# Substitutions in a minibinder against a WG repeat protein

Our target is a WG repeat protein from Bacteroidota, or possibly one domain of it.

Target sequence: MKTLLILISFLFLTNSNVMHQDRILKLDENGNIIGLPKEFSPAKFDLNKKILRINDKEIIFPKCLNYYFEEHKNPQLNLSASWYHSKEIMPYYLNFKISDKSVNYGYTILVDLETLELIYVNKSITKGNTTYNPEIELEEKCLTEYKSGIRTLN

Starting binder sequence: MILRVKNKRELERRADELAEEAARRGYKVELFFLRQPDGRPAALVIYAREGEEPEIILYKAESEQ

A model of the two together, with the target as the first chain:
């Protein structure tokens, strides 16, 4: 009887074993993003100019996104990424998390790691065990400016 | 796991219900509202206990509304 229950539990566990983990990245003093695999090199983000470069693609974030980088009194940027999962679930992505330790909310900007297209902008609110990330609806003009600003470098 | 739902309202309701139930059971929960590549709504619920593999549920709306 115990052996049968263990086998049943084991079968269910083996079917649910899909891992999704972001890897923490570092942003150095020169704007280099450290921690991405070589196929996403060079990787740079200039926090002042809001210029992101990954491999052969570049985007200058439009001014409509400045609010999310600058609204906090003491903003802290944390970068993370994921590229080892099935694209059926999510694109490979770069995650800009902007937070301030003095408040219980932050912002998340998610960018496609291969195309630099904007996936979403969310407000992150943590209460107890749950972090809620309701989508911030950007104006159509902002979305259009973002998409038209993506360049492929030669 | 990917689950298809009829519209945005059903997507929000089901994602919120899963997140609330998982939190009641002691899971750490992260709930995202996103867009599919064609603009239709999606919701991602990730929940885990310490020492366990996370569960990942993606809700995809079949319509934009």
């Amino acid at each position: 009887m115990k052996t049968l229950l263990i086998l049943i539990s084991f079968l269910f566990l083996t079917n649910s074993n899909v891992m999704h983990q972001d890897r923490i990245l570092k942003l150095d003093e020169n704007g280099n993003i450290i921690g991405l695999p070589k196929e996403f090199s060079p990787a740079k983000f200039d926090l002042n100019k809001k210029i992101l470069r990954i491999n052969d693609k570049e985007i200058i974030f439009p001014k409509c996104l400045n609010y999310y980088f600058e609204e906090h009194k003491n903003p802290q940027l944390n970068l993370s990424a994921s590229w080892y999962h099935s694209k059926e679930i999510m694109p490979y992505y770069l995650n800009f998390k902007i937070s301030d330790k003095s408040v219980n909310y932050g912002y998340t900007i998610l960018v496609d790691l291969e195309t630099l297209e904007l996936i979403y902008v969310n407000k992150s609110i943590t209460k107890g065990n749950t972090t809620y990330n309701p989508e911030i609806e950007l104006e159509e003009k902002c979305l259009t400016e973002y998409k038209s600003g993506i360049r492929t470098l030669n | 796991m990917i689950l298809r739902v009829k519209n945005k309202r059903e997507l929000e309701r089901r994602a919120d219900e899963l997140a609330e139930e998982a939190a009641r059971r002691g899971y750490k929960v992260e709930l995202f509202f996103l867009r599919q590549p064609d603009g239709r709504p999606a919701a991602l619920v990730i929940y885990a206990r310490e020492g366990e593999e996370p569960e990942i549920i993606l809700y995809k709306a079949e319509s934009e509304q």

Every structure and effect we discuss comes from computational prediction, and none has been confirmed by experiment.

## 1. p.Lys28Asn

The predicted binding outlook for p.Lys28Asn is likely neutral. Lys28, on the binder's second strand, only grazes target Asn129, and asparagine does the same. The pose shifts, bringing binder Ile46 and Pro54 against target His20, with no net benefit. The starting design remains our template, the best design so far and the basis for the next variant.

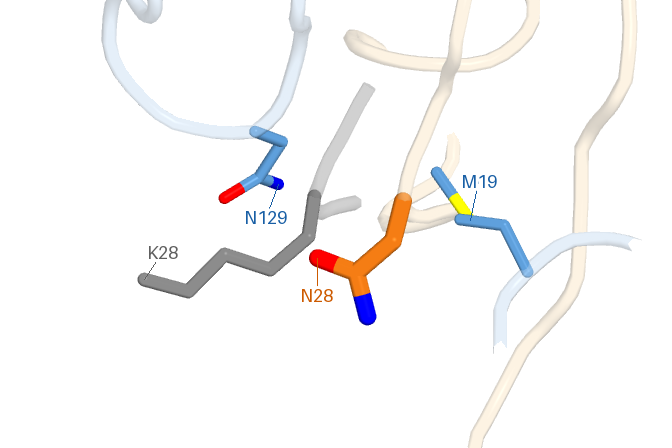
Here is p.Lys28Asn with target Met19 and Asn129, the old side chain in gray, the new one in orange and target residues in blue. In every panel, a dashed line is a polar contact in that particular model; a bond that most other predictions lack is treated as absent in the text.

## 2. p.Leu58Gly

In silico, the p.Leu58Gly variant's affinity is on par with the template's. Leu58, on the binder's fourth strand, rests against Ile89 in a target loop, and glycine gives up that contact. However, the binder repositions so that its Ile2 meets Ile89, and one hydrophobic side chain may be standing in for another. We keep the leucine.

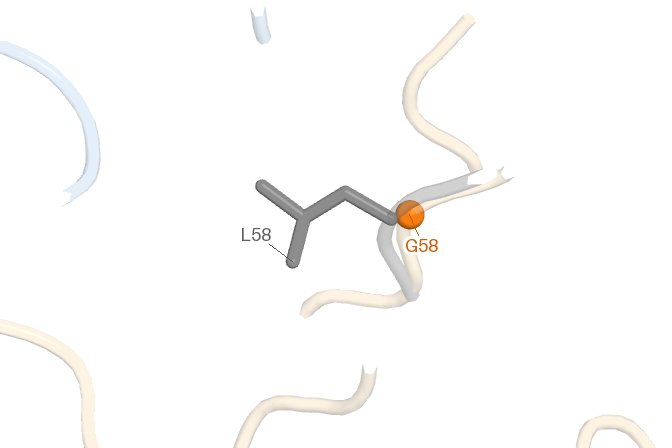
For p.Leu58Gly, the old binder is laid onto the new pose, with no target residue near enough to draw.

## 3. p.Glu30Arg

For p.Glu30Arg, the affinity prediction is a decline from the template. Glu30 lies against target Thr131, in the stretch where the binder's second strand pairs with a target strand through backbone hydrogen bonds. Arginine is longer and reverses the charge, and either could be the trouble. The variant has no reliable pose from which to read new contacts, and we set it aside.

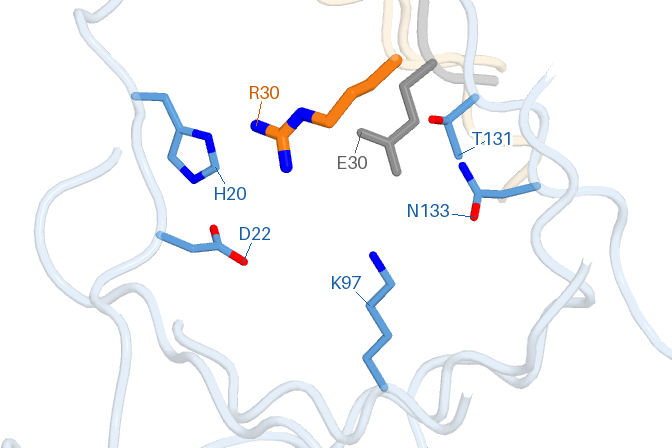
We see p.Glu30Arg among target His20, Asp22, Lys97, Thr131 and Asn133.

## 4. p.Glu30Met

Carrying p.Glu30Met, the binder is predicted to bind less well than the template. Methionine is flexible and roughly as long as glutamate, so it might in principle cover target Thr131, yet the binder's placement becomes uncertain. We can infer that the carboxylate offers something that length alone does not. Glu30 stays.

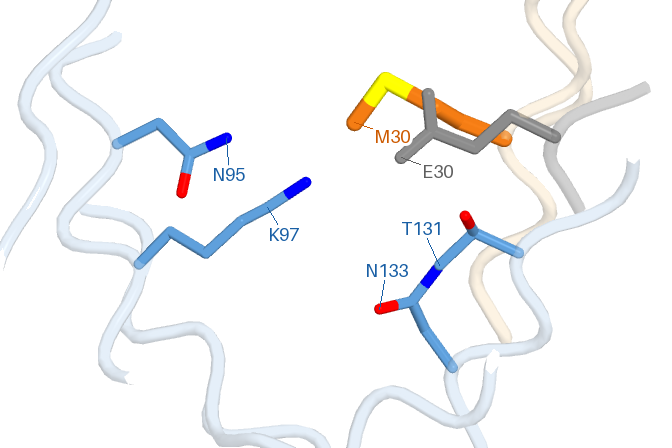
This view shows p.Glu30Met with target Asn95, Lys97, Thr131 and Asn133.

## 5. p.Glu30Phe

The modelled effect of p.Glu30Phe on binding is negative. Phenylalanine generally suits a strand, but replacing the glutamate beside target Thr131 with this ring leaves no dependable pose. A bulky, nonpolar group is probably a poor match for these polar surroundings. The template is unchanged.

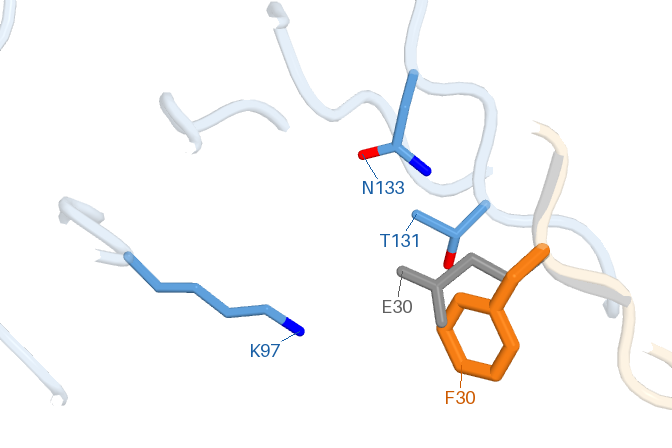
The p.Glu30Phe variant is laid onto the template's pose, beside target Lys97, Thr131 and Asn133.

## 6. p.Glu55Pro

With p.Glu55Pro, the predicted outlook for binding is likely positive. Glu55 sits in a binder loop and has no consistent target contact, and proline only brushes target Val18. But look further afield: the pose shifts, binder Glu30 forms a salt bridge with target Lys97, and binder Leu44 settles against target Met90. Proline restricts the backbone, so it may hold the loop in a shape that favors this arrangement. This variant becomes the template.

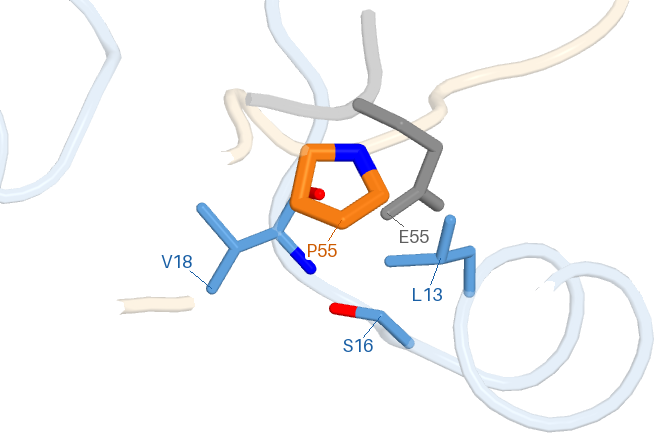
For p.Glu55Pro, the old binder is laid onto the new pose, near target Leu13, Ser16 and Val18.

## 7. p.Glu30Asp

In silico, affinity declines from the new template with p.Glu30Asp. Binder Glu30 now both touches target Thr131 and pairs with target Lys97. Aspartate keeps the charge but is one methylene shorter, and the complex is no longer convincingly placed. It seems the position needs reach as well as negative charge, so we retain glutamate.

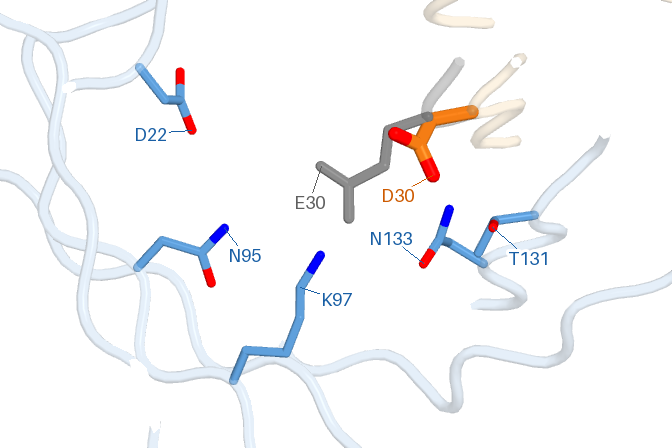
Here p.Glu30Asp appears with target Asp22, Asn95, Lys97, Thr131 and Asn133.

## 8. p.Arg25Ala

The affinity forecast for p.Arg25Ala is a drop from the template. Arg25, in the binder's first helix, leans on Phe10 in a target helix. Arginine's long side chain can lie along an aromatic ring, whereas alanine's methyl group has little reach. Losing that contact could explain the decline, although the variant's pose is too uncertain to tell. Arg25 stays.

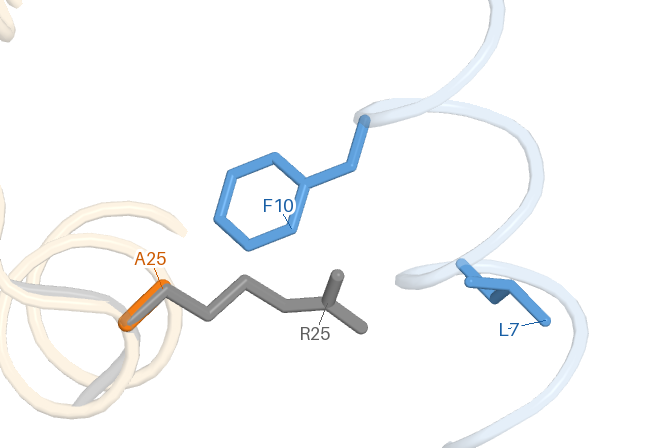
The p.Arg25Ala variant is overlaid on the template's pose, with target Leu7 and Phe10.

## 9. p.Leu44Ala

With p.Leu44Ala in place, the binder is expected to be impaired in binding relative to the template. Leu44, on the binder's third strand, makes the hydrophobic contact with target Met90 that arrived with Pro55. Trimming it to alanine yields no trustworthy pose. The smaller side chain presumably leaves a gap against the target, and it might also loosen the binder's own fold. We keep Leu44.

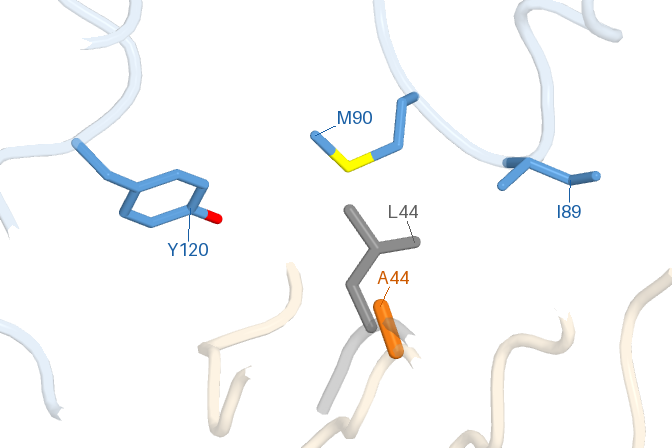
We see p.Leu44Ala with target Ile89, Met90 and Tyr120.

## 10. p.Pro55Asp

The computed effect of p.Pro55Asp on binding is negative. The proline makes only glancing contact with target Val18, yet with aspartate the docking becomes unreliable. Both acidic residues at this loop position have now fared worse than proline. That fits a benefit from rigidity, or from removing a charge near a hydrophobic residue, and we cannot separate the two. Pro55 remains.

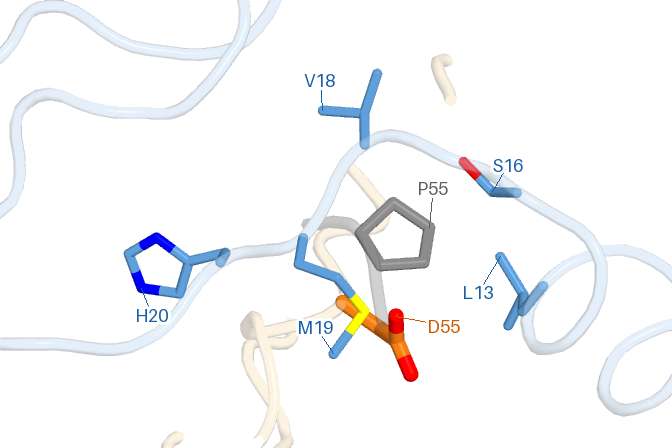
The p.Pro55Asp variant is laid onto the template's pose, near target Leu13, Ser16, Val18, Met19 and His20.

## 11. p.Phe32Pro

The binding outlook for p.Phe32Pro is, by prediction, strongly negative. Phe32, on the binder's pairing strand, presses against target Tyr120 and Asn133, and the variant has no credible pose. Proline removes the aromatic ring, lacks a backbone amide hydrogen and tends to distort strands. It probably harms both packing and strand geometry, and we discard it.

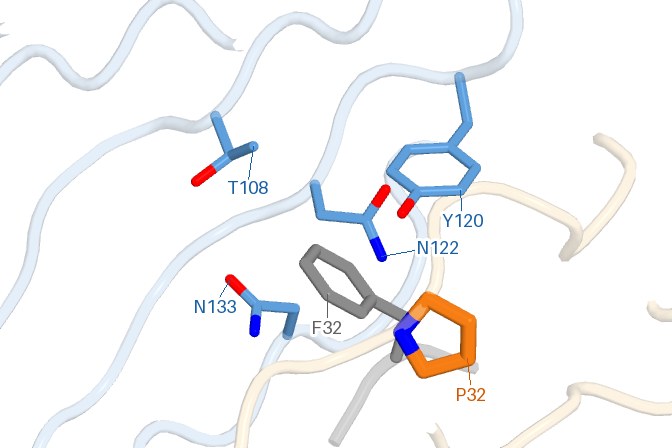
The p.Phe32Pro variant is overlaid on the template's pose, with target Thr108, Tyr120, Asn122 and Asn133.

## 12. p.Ala23Val

In silico, the p.Ala23Val variant's affinity falls below the template's. Ala23, in the binder's first helix, lies just within reach of target Asn129 and Thr130. Valine gives no well-defined pose. Its branched side chain is bulkier and less suited to a helix, so crowding and helix strain are both plausible causes. We stay with alanine.

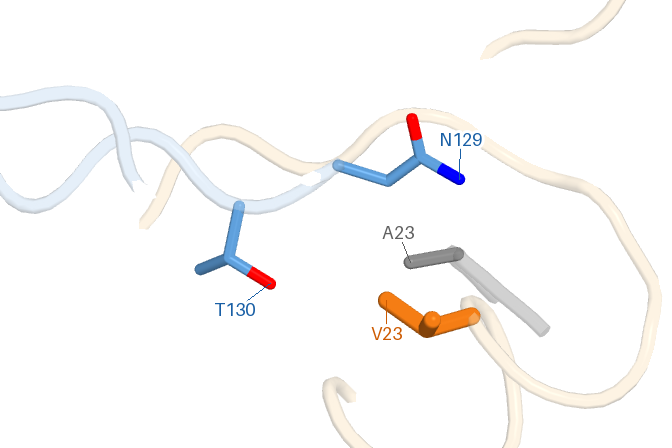
This view shows p.Ala23Val beside target Asn129 and Thr130.

## 13. p.Ile2Glu

For p.Ile2Glu, predicted affinity shows no real departure from the template. Ile2, on the binder's first strand, sits against target Glu88 and Ile89, while glutamate only skims them. We might expect a cost from looser packing and neighboring negative charges, but this contact appears to contribute little. With nothing gained, Ile2 stays.

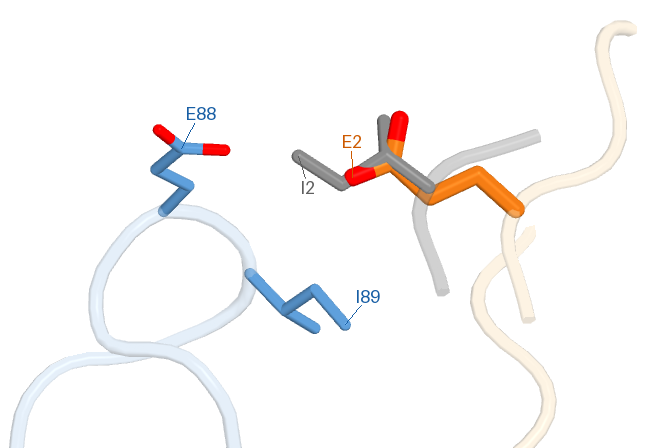
Here is p.Ile2Glu with target Glu88 and Ile89.

## 14. p.Glu52Pro

Carrying p.Glu52Pro, the binder is modelled as weaker in binding than the template. Glu52 is a binder loop residue without a persistent target contact, and proline here leaves the pose in doubt. The contacts do not explain this result. Perhaps the loop needs a backbone shape at this position that proline cannot adopt. We keep Glu52.

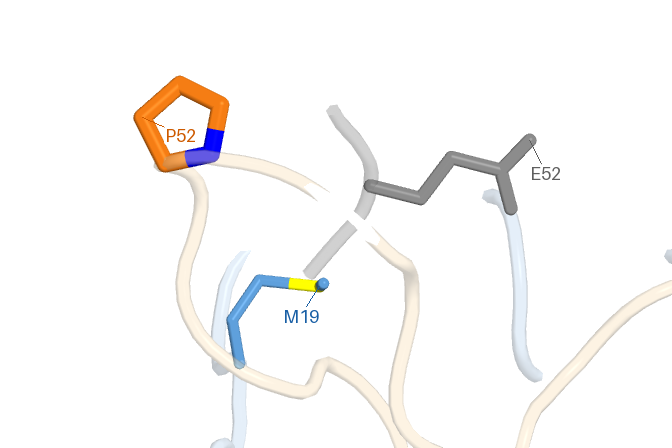
The p.Glu52Pro variant is laid onto the template's pose, near target Met19.

## 15. p.Glu30Tyr

The predicted effect of p.Glu30Tyr on binding is strongly negative. Tyrosine has a polar hydroxyl, but it cannot reproduce glutamate's salt bridge with target Lys97, and its ring may crowd target Thr131. No reliable pose emerges. Arginine, methionine, phenylalanine, aspartate and tyrosine all fall short here, which suggests that glutamate's charge and length matter together. The template stands.

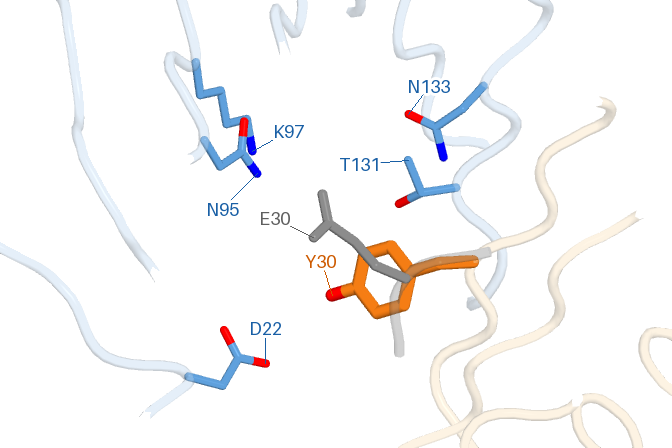
We see p.Glu30Tyr among target Asp22, Asn95, Lys97, Thr131 and Asn133.

## 16. p.Phe33Gln

The computed binding outlook for p.Phe33Gln is strongly positive. Phe33, on the binder's second strand, forms a backbone-to-backbone hydrogen bond with target Asn133. Glutamine keeps that bond and also nestles against Pro134 and Glu135 in the adjoining target loop. Its neighbors gain too: binder Phe32 reaches target Thr108 and Leu110, and binder Arg35 lies against Glu135. A slimmer, polar side chain may suit this loop better and let the strand seat more closely. This variant becomes the template.

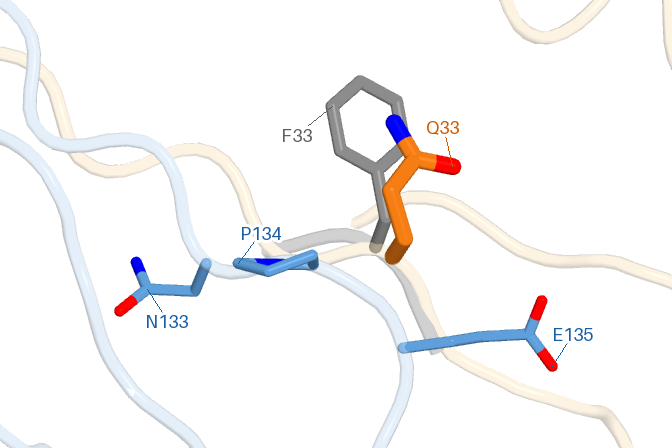
Here p.Phe33Gln appears with target Asn133, Pro134 and Glu135.

## 17. p.Lys60Leu

In silico, affinity falls far below the template's with p.Lys60Leu. At this position on the binder's fourth strand, neither lysine nor leucine holds a contact with the target, so any effect is presumably indirect. The pose shifts: binder Met1 and Leu3 meet target Leu7, and binder Glu17 meets target Leu4. Meanwhile, binder Glu53 loses target Met19, and binder Leu58 loses target Ile89. The new arrangement appears less favorable, though the contacts do not tell us why it arises. We keep Lys60.

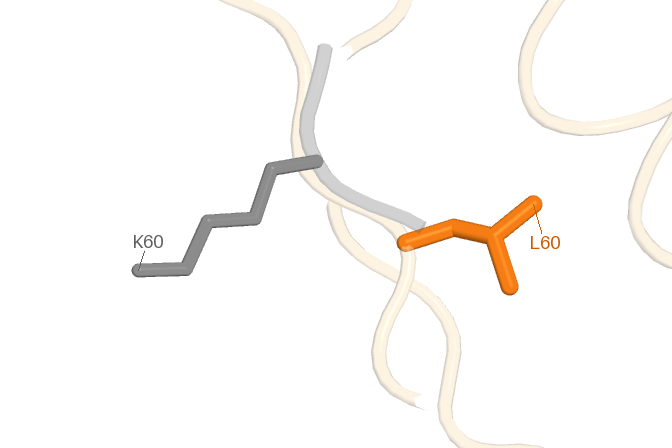
This view shows p.Lys60Leu, with no target residue close enough to draw.

## What this target wants from a binder

The best design overall is p.Phe33Gln/p.Glu55Pro. It has a confidently modelled interface and is predicted to bind far better than the starting design.

Final binder sequence: MILRVKNKRELERRADELAEEAARRGYKVELFQLRQPDGRPAALVIYAREGEEPPIILYKAESEQ

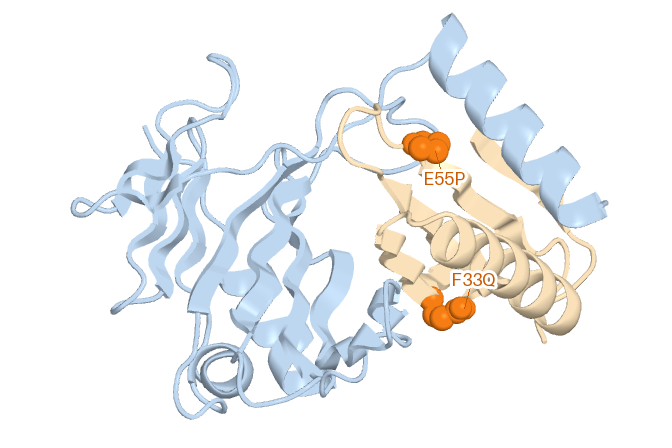
The whole final complex shows the target in pale blue and the binder in pale orange, with the side chains of p.Phe33Gln/p.Glu55Pro as orange spheres.

The predictions favor an interface built on strand pairing, with binder Val29, Leu31 and Gln33 making backbone hydrogen bonds along target Asn129, Thr131 and Asn133. On that binder strand, they favor glutamate at position 30, which pairs with target Lys97 and hydrogen bonds to Asn133. They favor phenylalanine at 32, against target Thr108, Leu110 and Tyr120, and glutamine at 33, against Pro134 and Glu135. Binder Arg35 adds a salt bridge to Glu135, although no variant tests it.

Beyond that strand, the predictions favor the hydrophobic bulk of binder Leu44 against target Met90 and a proline at loop position 55. They also prefer the binder's helix to keep its long Arg25 and small Ala23. Binder positions 2, 28 and 58 look more forgiving, each tolerating the one substitution tried.

The predictions argue against replacing binder Glu30, shrinking Leu44, putting an acidic residue at 55, or placing proline at 32 or 52. They also disfavor leucine at 60, so even a position that does not touch the target deserves care.